A tyrosine on a helix, offering both an aromatic ring and a hydrogen-bonding hydroxyl, marks the binding site on our target, a DUF7661 domain-containing protein from Gammaproteobacteria. The site also includes several acidic residues and a loop carrying two valines and a proline. The binder is a nanobody of 119 residues.

Target sequence: MIRVNVFGRSMSVRRVGEEWQLFNESQTGMRSRVYEVVIPPELAEDQLLSYLDDIYHEQASAQHPEVRLESK

Starting nanobody: QLQLVESGGGLVQPGGSLRLSCEASGFTFSRYPMYWYRQAPGKQRELVAFILHSGLIGYADSVKGRFTISRDNAKNTVYLQMNSLRPEDTAIYYCVTQYARGGIISPYWGKGTPVTVSS

Residues are numbered sequentially along each chain, not by an antibody scheme. All structures and outcomes here are computed predictions, with no experimental check behind them.

That tyrosine is target Y51, and at the start it hydrogen-bonds with binder Y35 in CDR1 and Q98 in CDR3, while L52 in CDR2 rests against it. Each variant is made from and compared with the reference, the best design so far.

## Variant 1: L56S

Does L56S reduce the binder's predicted affinity for the target?

Prediction: No, it raises it greatly. In CDR2, leucine lies against target Q47, whereas serine hydrogen-bonds to it. A small hydroxyl probably suits this polar amide better. Other contacts shift too: binder R31 gives up a backbone hydrogen bond to target H57 and gains salt bridges with D53 and D54. This variant becomes the reference.

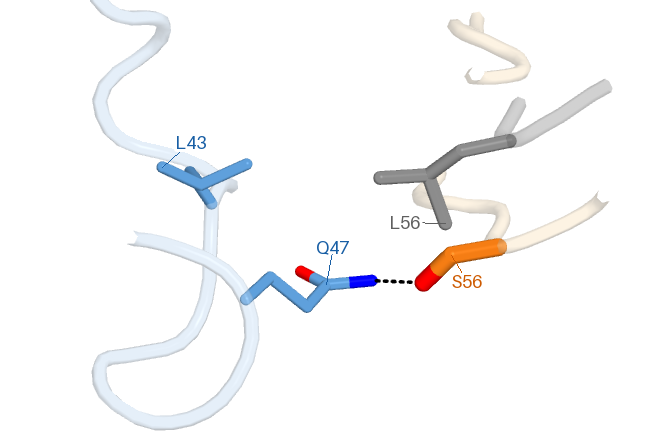
L56S beside target L43 and Q47, with the old side chain gray, the new one orange and target residues blue. Dashes in these pictures mark polar contacts in a single prediction; the discussion ignores those that don't recur across predictions.

## Variant 2: H53Y

True or false: with H53Y, the modelled binder no longer binds as well as the reference.

Prediction: True, it binds far less well. Histidine in CDR2 hydrogen-bonds to target D54 through both backbone and side chain. Tyrosine keeps only the backbone bond and reaches target H57, while binder R31 trades its salt bridges with target D53 and D54 for one with E58. The larger ring may unsettle its neighbours.

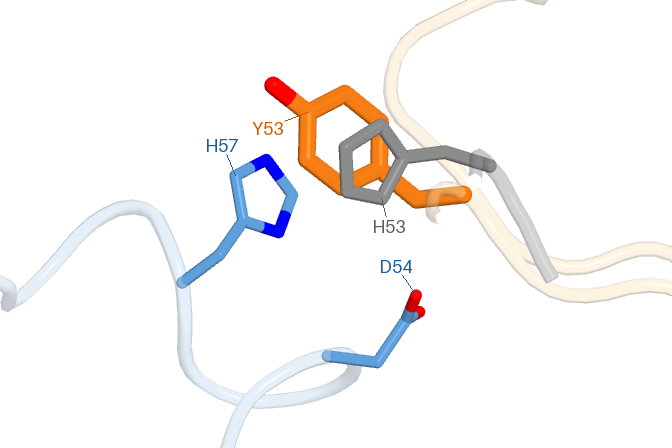
H53Y near target D54 and H57, with the old binder laid onto the new pose.

## Variant 3: Y32K

In the computational model, does Y32K tighten or loosen the complex?

Prediction: It loosens the complex. The CDR1 tyrosine leans on target H57 and hydrogen-bonds to E58. Lysine instead forms a salt bridge with E58 and bonds to the target backbone at D54 and I55, but binder R31 loses its bridge to D54. A second positive charge may compete with the adjacent arginine.

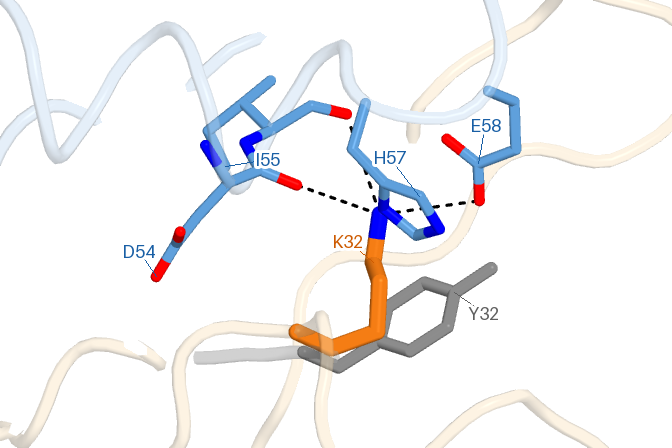
Y32K with target D54, I55, H57 and E58.

## Variant 4: G102R

Which direction does the predicted affinity move with G102R?

Prediction: Nowhere; it stays about level. Neither glycine nor arginine makes a lasting target contact from this CDR3 position, so the added charge apparently finds no partner. The reference keeps glycine.

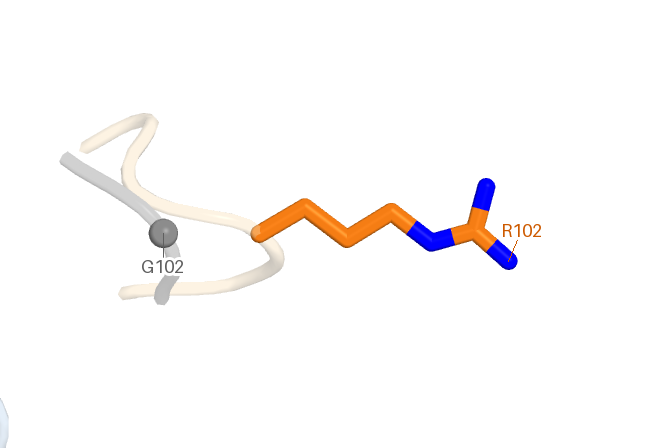
G102R, with no target residue close enough to draw.

## Variant 5: A100M

Does A100M reduce the computed affinity for the target?

Prediction: No, it raises it. Alanine in CDR3 only grazes target I55 and E58, while methionine settles against Y56 and Q59. Its long, flexible side chain plausibly covers surface that a methyl group cannot reach. Binder Y35 also gains contact with target P40. A100M joins L56S in the reference.

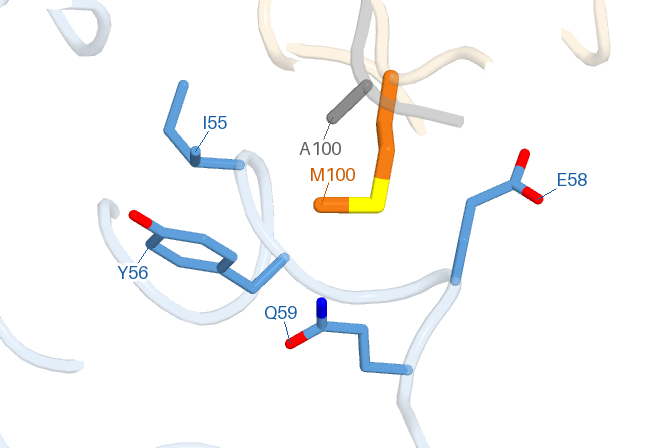
A100M among target I55, Y56, E58 and Q59.

## Variant 6: L52M

True or false: with L52M, the binder is expected to bind less well than the reference.

Prediction: True, it binds less well. Leucine in CDR2 sits against target S50, Y51 and D54. Methionine keeps those partners and adds Q47, so the contacts alone do not explain the decline. Perhaps the branched, less flexible leucine fits more snugly.

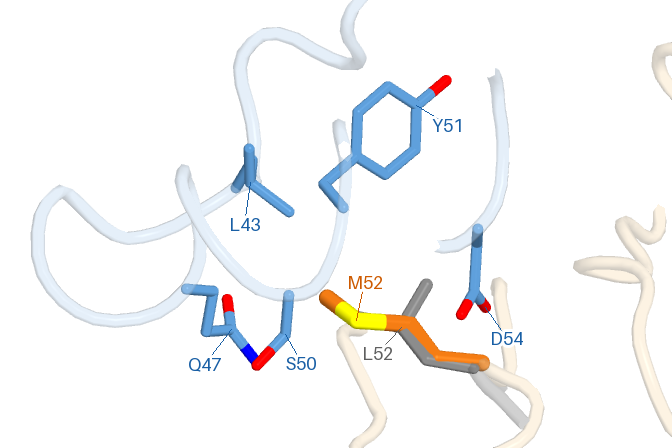
L52M with target L43, Q47, S50, Y51 and D54.

## Variant 7: R31H+L52K+S56N

Does R31H+L52K+S56N tighten or loosen the modelled complex?

Prediction: It loosens it severely. In the reference, binder R31 pairs with target D53 and D54, binder L52 lies on the helix around target Y51, and binder S56 bonds to target Q47. The variant cannot be placed reliably, so its contacts are unknown. Burying a lysine charge could be costly, but no mutation can be blamed individually.

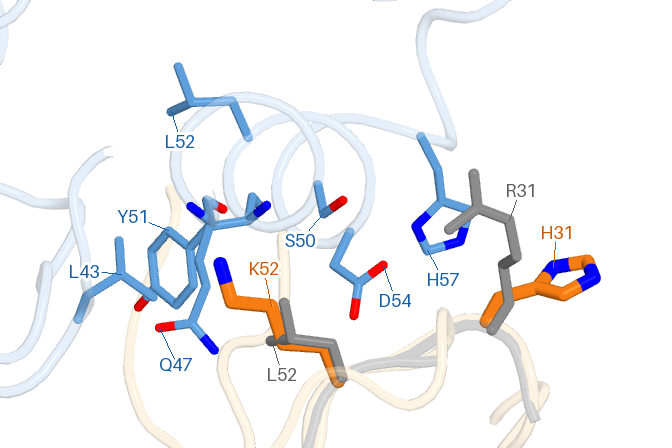
L52K and R31H laid onto the earlier design's pose, with the target's L43, Q47, S50, Y51, L52, D54 and H57.

## Variant 8: L52Q

Which way does the computed affinity move with L52Q?

Prediction: Downward. Glutamine still touches target S50 and Y51 and adds hydrogen bonds to S50 and the Q47 backbone, but lacks leucine's contact with D54. An amide must shed water to enter an interface, and the new bonds may not repay that cost.

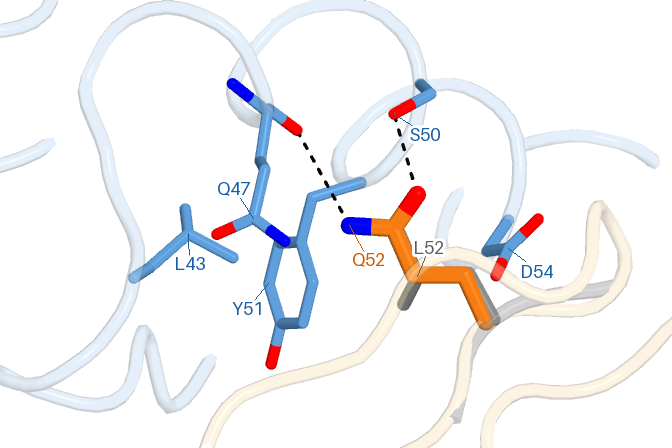
L52Q beside target L43, Q47, S50, Y51 and D54.

## Variant 9: Y32I+I57T+P107I

Does Y32I+I57T+P107I reduce the binder's predicted affinity?

Prediction: No, it raises it. In CDR1, I32 gives up tyrosine's contacts with target H57 and E58 and just brushes D54. In CDR2, T57 retains a backbone hydrogen bond to target Q47. In CDR3, I107 skims target V38, where proline has no lasting contact.

The benefit may be indirect: binder R31 gains a hydrogen bond to target H57, and binder Q98 and Y99 gain packing against target V37 and I55, respectively. The mutations' effects cannot be separated, and all three enter the reference.

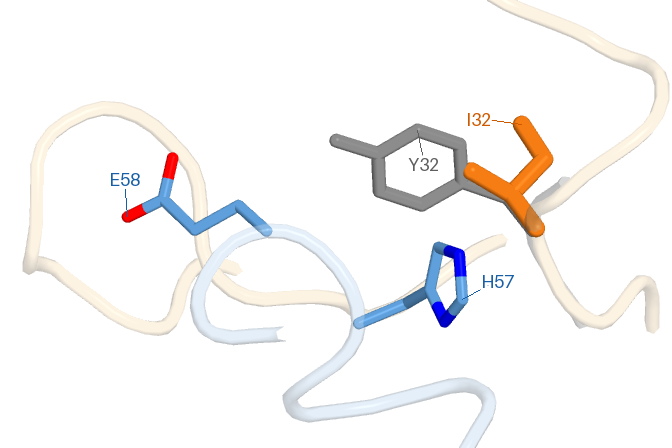
Y32I near target H57 and E58.

## Variant 10: F50L

True or false: with F50L, the modelled binder no longer holds the target as well as the reference does.

Prediction: False; it binds about as well. Phenylalanine in CDR2 covers target P40, E42, L43 and Q47. Leucine keeps only P40 and L43, suggesting that these nonpolar contacts are the useful ones. The reference retains F50.

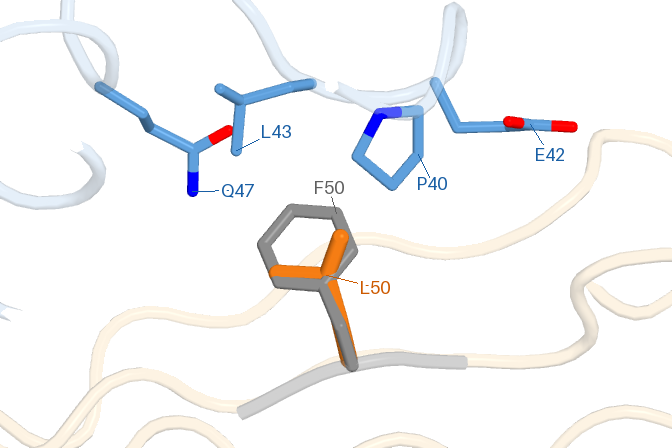
F50L with target P40, E42, L43 and Q47.

## Variant 11: Y35I+Y99V+I105W

In the model, does Y35I+Y99V+I105W tighten or loosen the complex?

Prediction: It loosens it sharply. Binder I35 loses tyrosine's packing and hydrogen bond with target Y51. In CDR3, V99 only grazes target D54 and I55, while W105 adds target I55 to isoleucine's contacts. Hydrogen bonds from binder Q98 to target Y51 and from the binder H53 side chain to target D54 also vanish. Stripping Y51 of its partners is a plausible cause, though no mutation is isolated.

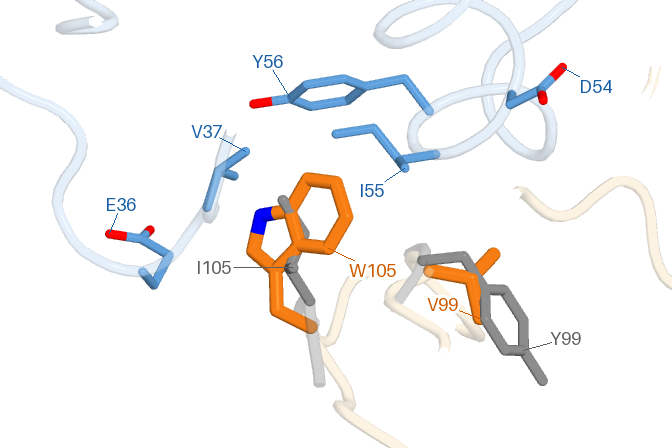
I105W and Y99V with target E36, V37, D54, I55 and Y56.

## Variant 12: R31Y+Q98Y+I105N

Which direction does the expected affinity take with R31Y+Q98Y+I105N?

Prediction: Steeply downward. Binder Y31 still meets target H57 but cannot form arginine's salt bridges. Binder Y98 lacks glutamine's hydrogen bonds to target Y51 and the V38 backbone. Binder N105 hardly reaches target E36 and V37, whereas isoleucine rests on both and on Y56. Polar and nonpolar losses may each contribute.

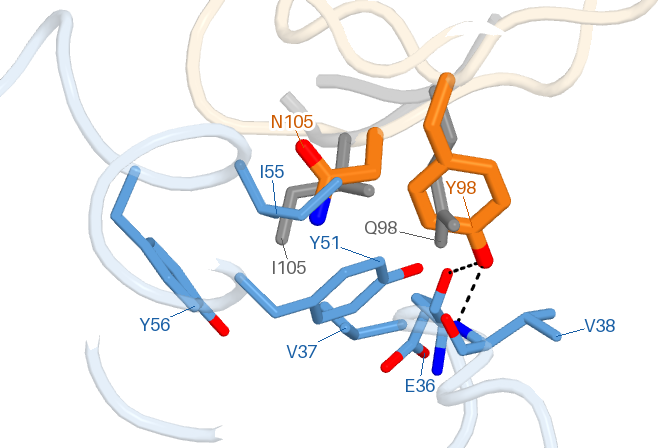
Q98Y and I105N with target E36, V37, V38, Y51, I55 and Y56.

## Variant 13: T57S+Y99A+I107F

Does T57S+Y99A+I107F reduce the modelled affinity?

Prediction: Yes, it reduces it. Binder S57 preserves the backbone bond to target Q47, and F107 makes fuller contact with target V38. However, A99 loses tyrosine's contact with target I55, and binder R31 loses its bridge to target D54. These losses may outweigh the added packing, but the responsible mutation is uncertain.

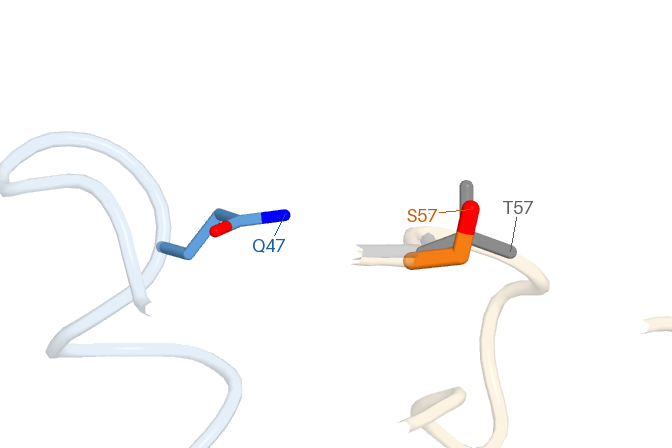
T57S beside target Q47.

## Variant 14: R31Q+H53V+S56N

True or false: with R31Q+H53V+S56N, predicted binding falls short of the reference.

Prediction: False; it is about as good. Binder Q31 forfeits the salt bridges to target D53 and D54, and N56 loses serine's hydrogen bond to target Q47. Binder V53 keeps its packing and backbone bond with target D54, without histidine's side-chain bond. The contacts do not explain this tolerance, which suggests that those polar links are dispensable here. The reference is unchanged.

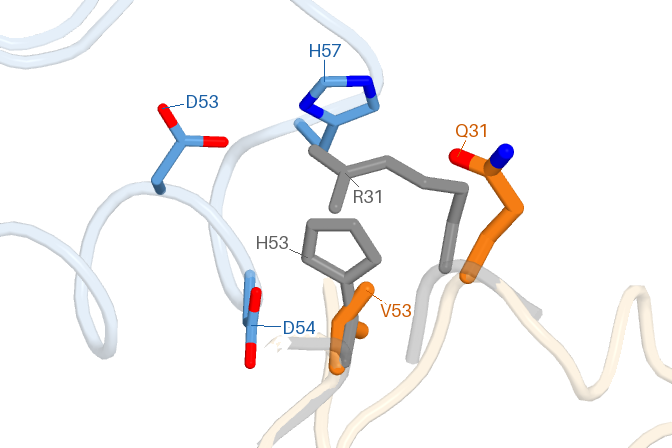
R31Q and H53V near target D53, D54 and H57.

## Variant 15: L52Y

Does L52Y tighten or loosen the computed complex?

Prediction: It loosens it greatly. Tyrosine keeps leucine's contacts with target S50 and Y51, extends to L43 and Q47, and bonds to the Q47 backbone. Meanwhile, binder S56, R31 and Y99 lose their links to target Q47, D54 and I55, respectively. The ring probably needs more room than this spot allows.

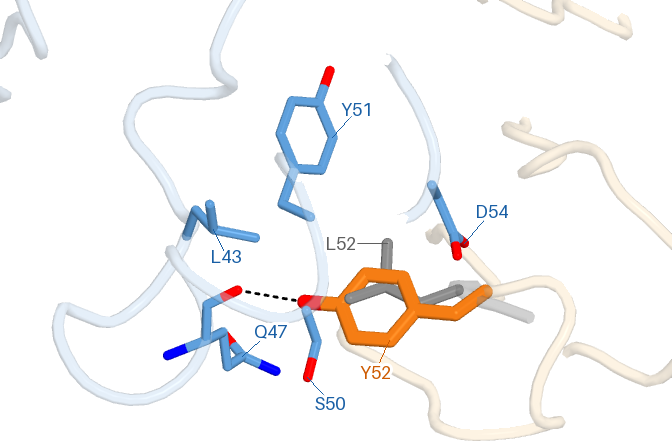
L52Y among target L43, Q47, S50, Y51 and D54.

## Variant 16: G102D

Where does the predicted affinity go with G102D?

Prediction: Nowhere; it roughly stays put. In the current reference, binder G102 hydrogen-bonds to target E58 through its backbone. Aspartate preserves that bond, and placing its negative charge near E58 carries no evident penalty, perhaps because water screens it. Glycine stays.

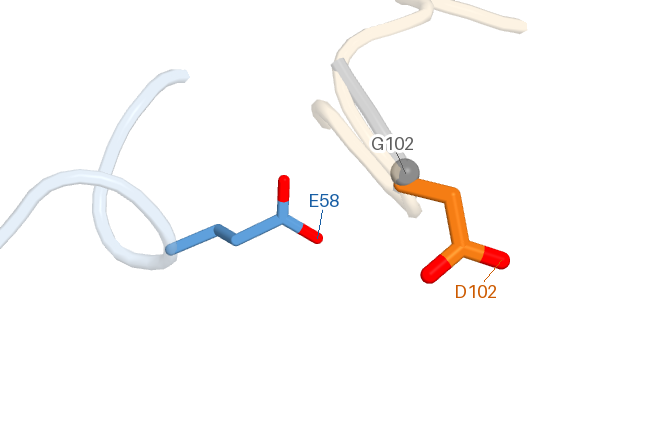
G102D next to target E58.

## Variant 17: Y35G+Q98V+R101H

Does Y35G+Q98V+R101H reduce the binder's expected affinity?

Prediction: Yes, by a wide margin. Binder G35 loses tyrosine's contacts with target P40 and Y51. Binder V98 touches only target I55, with no hydrogen bonds to V38 or Y51. In CDR3, H101 brushes target E58 much as arginine does. The losses around Y51 again look important, although these mutations are tested only together.

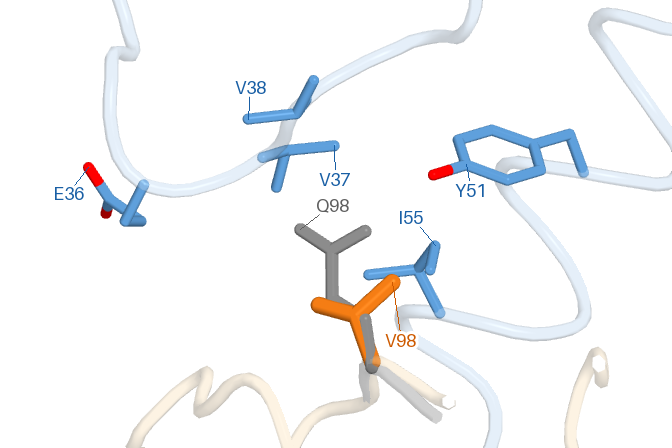
Q98V with target E36, V37, V38, Y51 and I55.

## Variant 18: I107K

True or false: with I107K, the modelled binder no longer binds as well as the reference.

Prediction: False; it binds about equally well. Isoleucine lightly touches target V38, while lysine hydrogen-bonds to the target backbone at E36. That bond may be worth little more than one to water. The reference keeps I107.

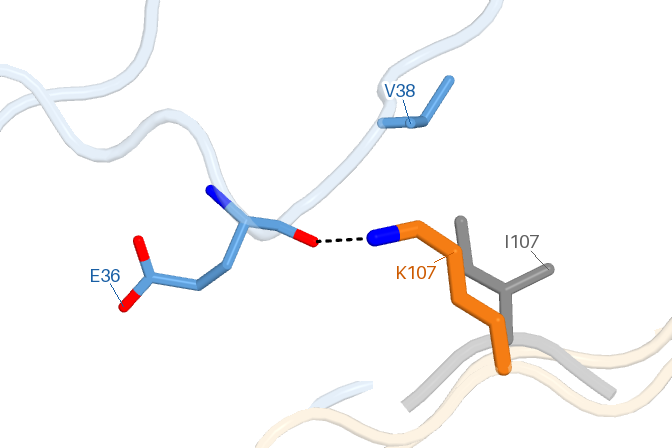
I107K near target E36 and V38.

## What this target wants

The best design overall is variant 9, carrying Y32I+L56S+I57T+A100M+P107I relative to the start. It is predicted to bind far better than the starting nanobody, and its interface is modelled with confidence.

Final sequence: QLQLVESGGGLVQPGGSLRLSCEASGFTFSRIPMYWYRQAPGKQRELVAFILHSGSTGYADSVKGRFTISRDNAKNTVYLQMNSLRPEDTAIYYCVTQYMRGGIISIYWGKGTPVTVSS

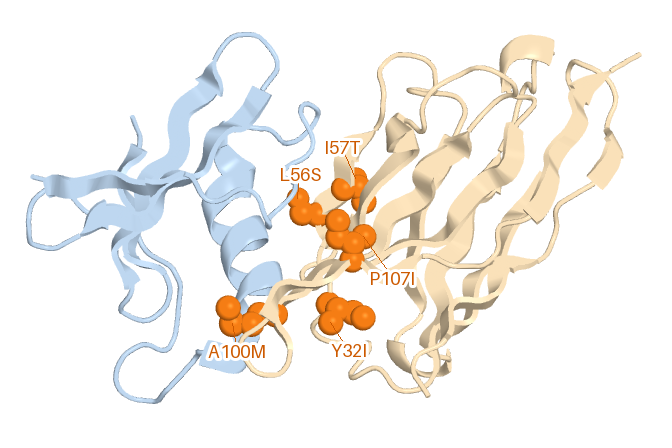
The whole final complex, with the target pale blue, the binder pale orange and side chains that differ from the start as orange spheres.

The predictions favor keeping binder Y35 and Q98 as hydrogen-bonding partners for target Y51, with the glutamine also bonding to the target's V38 backbone. Every variant replacing either fares far worse, though always alongside other mutations. Nearby, binder position 52 prefers compact, nonpolar leucine to methionine, glutamine and especially tyrosine.

Two preferences rest on gains from single mutations: a small, polar serine at binder position 56, facing target Q47, and a long methionine at binder position 100, reaching target Y56 and Q59. Combined mutations suggest, less firmly, keeping binder Y99 against target I55 and binder I105 against target V37 and Y56.

The predictions allow more freedom elsewhere in the binder. Position 50 accepts phenylalanine or leucine over target P40 and L43, and positions 102 and 107 tolerate charge. The salt bridges of binder R31 and the side-chain bond of H53 can go in at least one combination.

They disfavor tyrosine at binder position 53, lysine at 32, and changes that strip target Y51 of its partners. Extra contacts alone do not ensure better predicted binding, particularly when neighbouring residues lose theirs.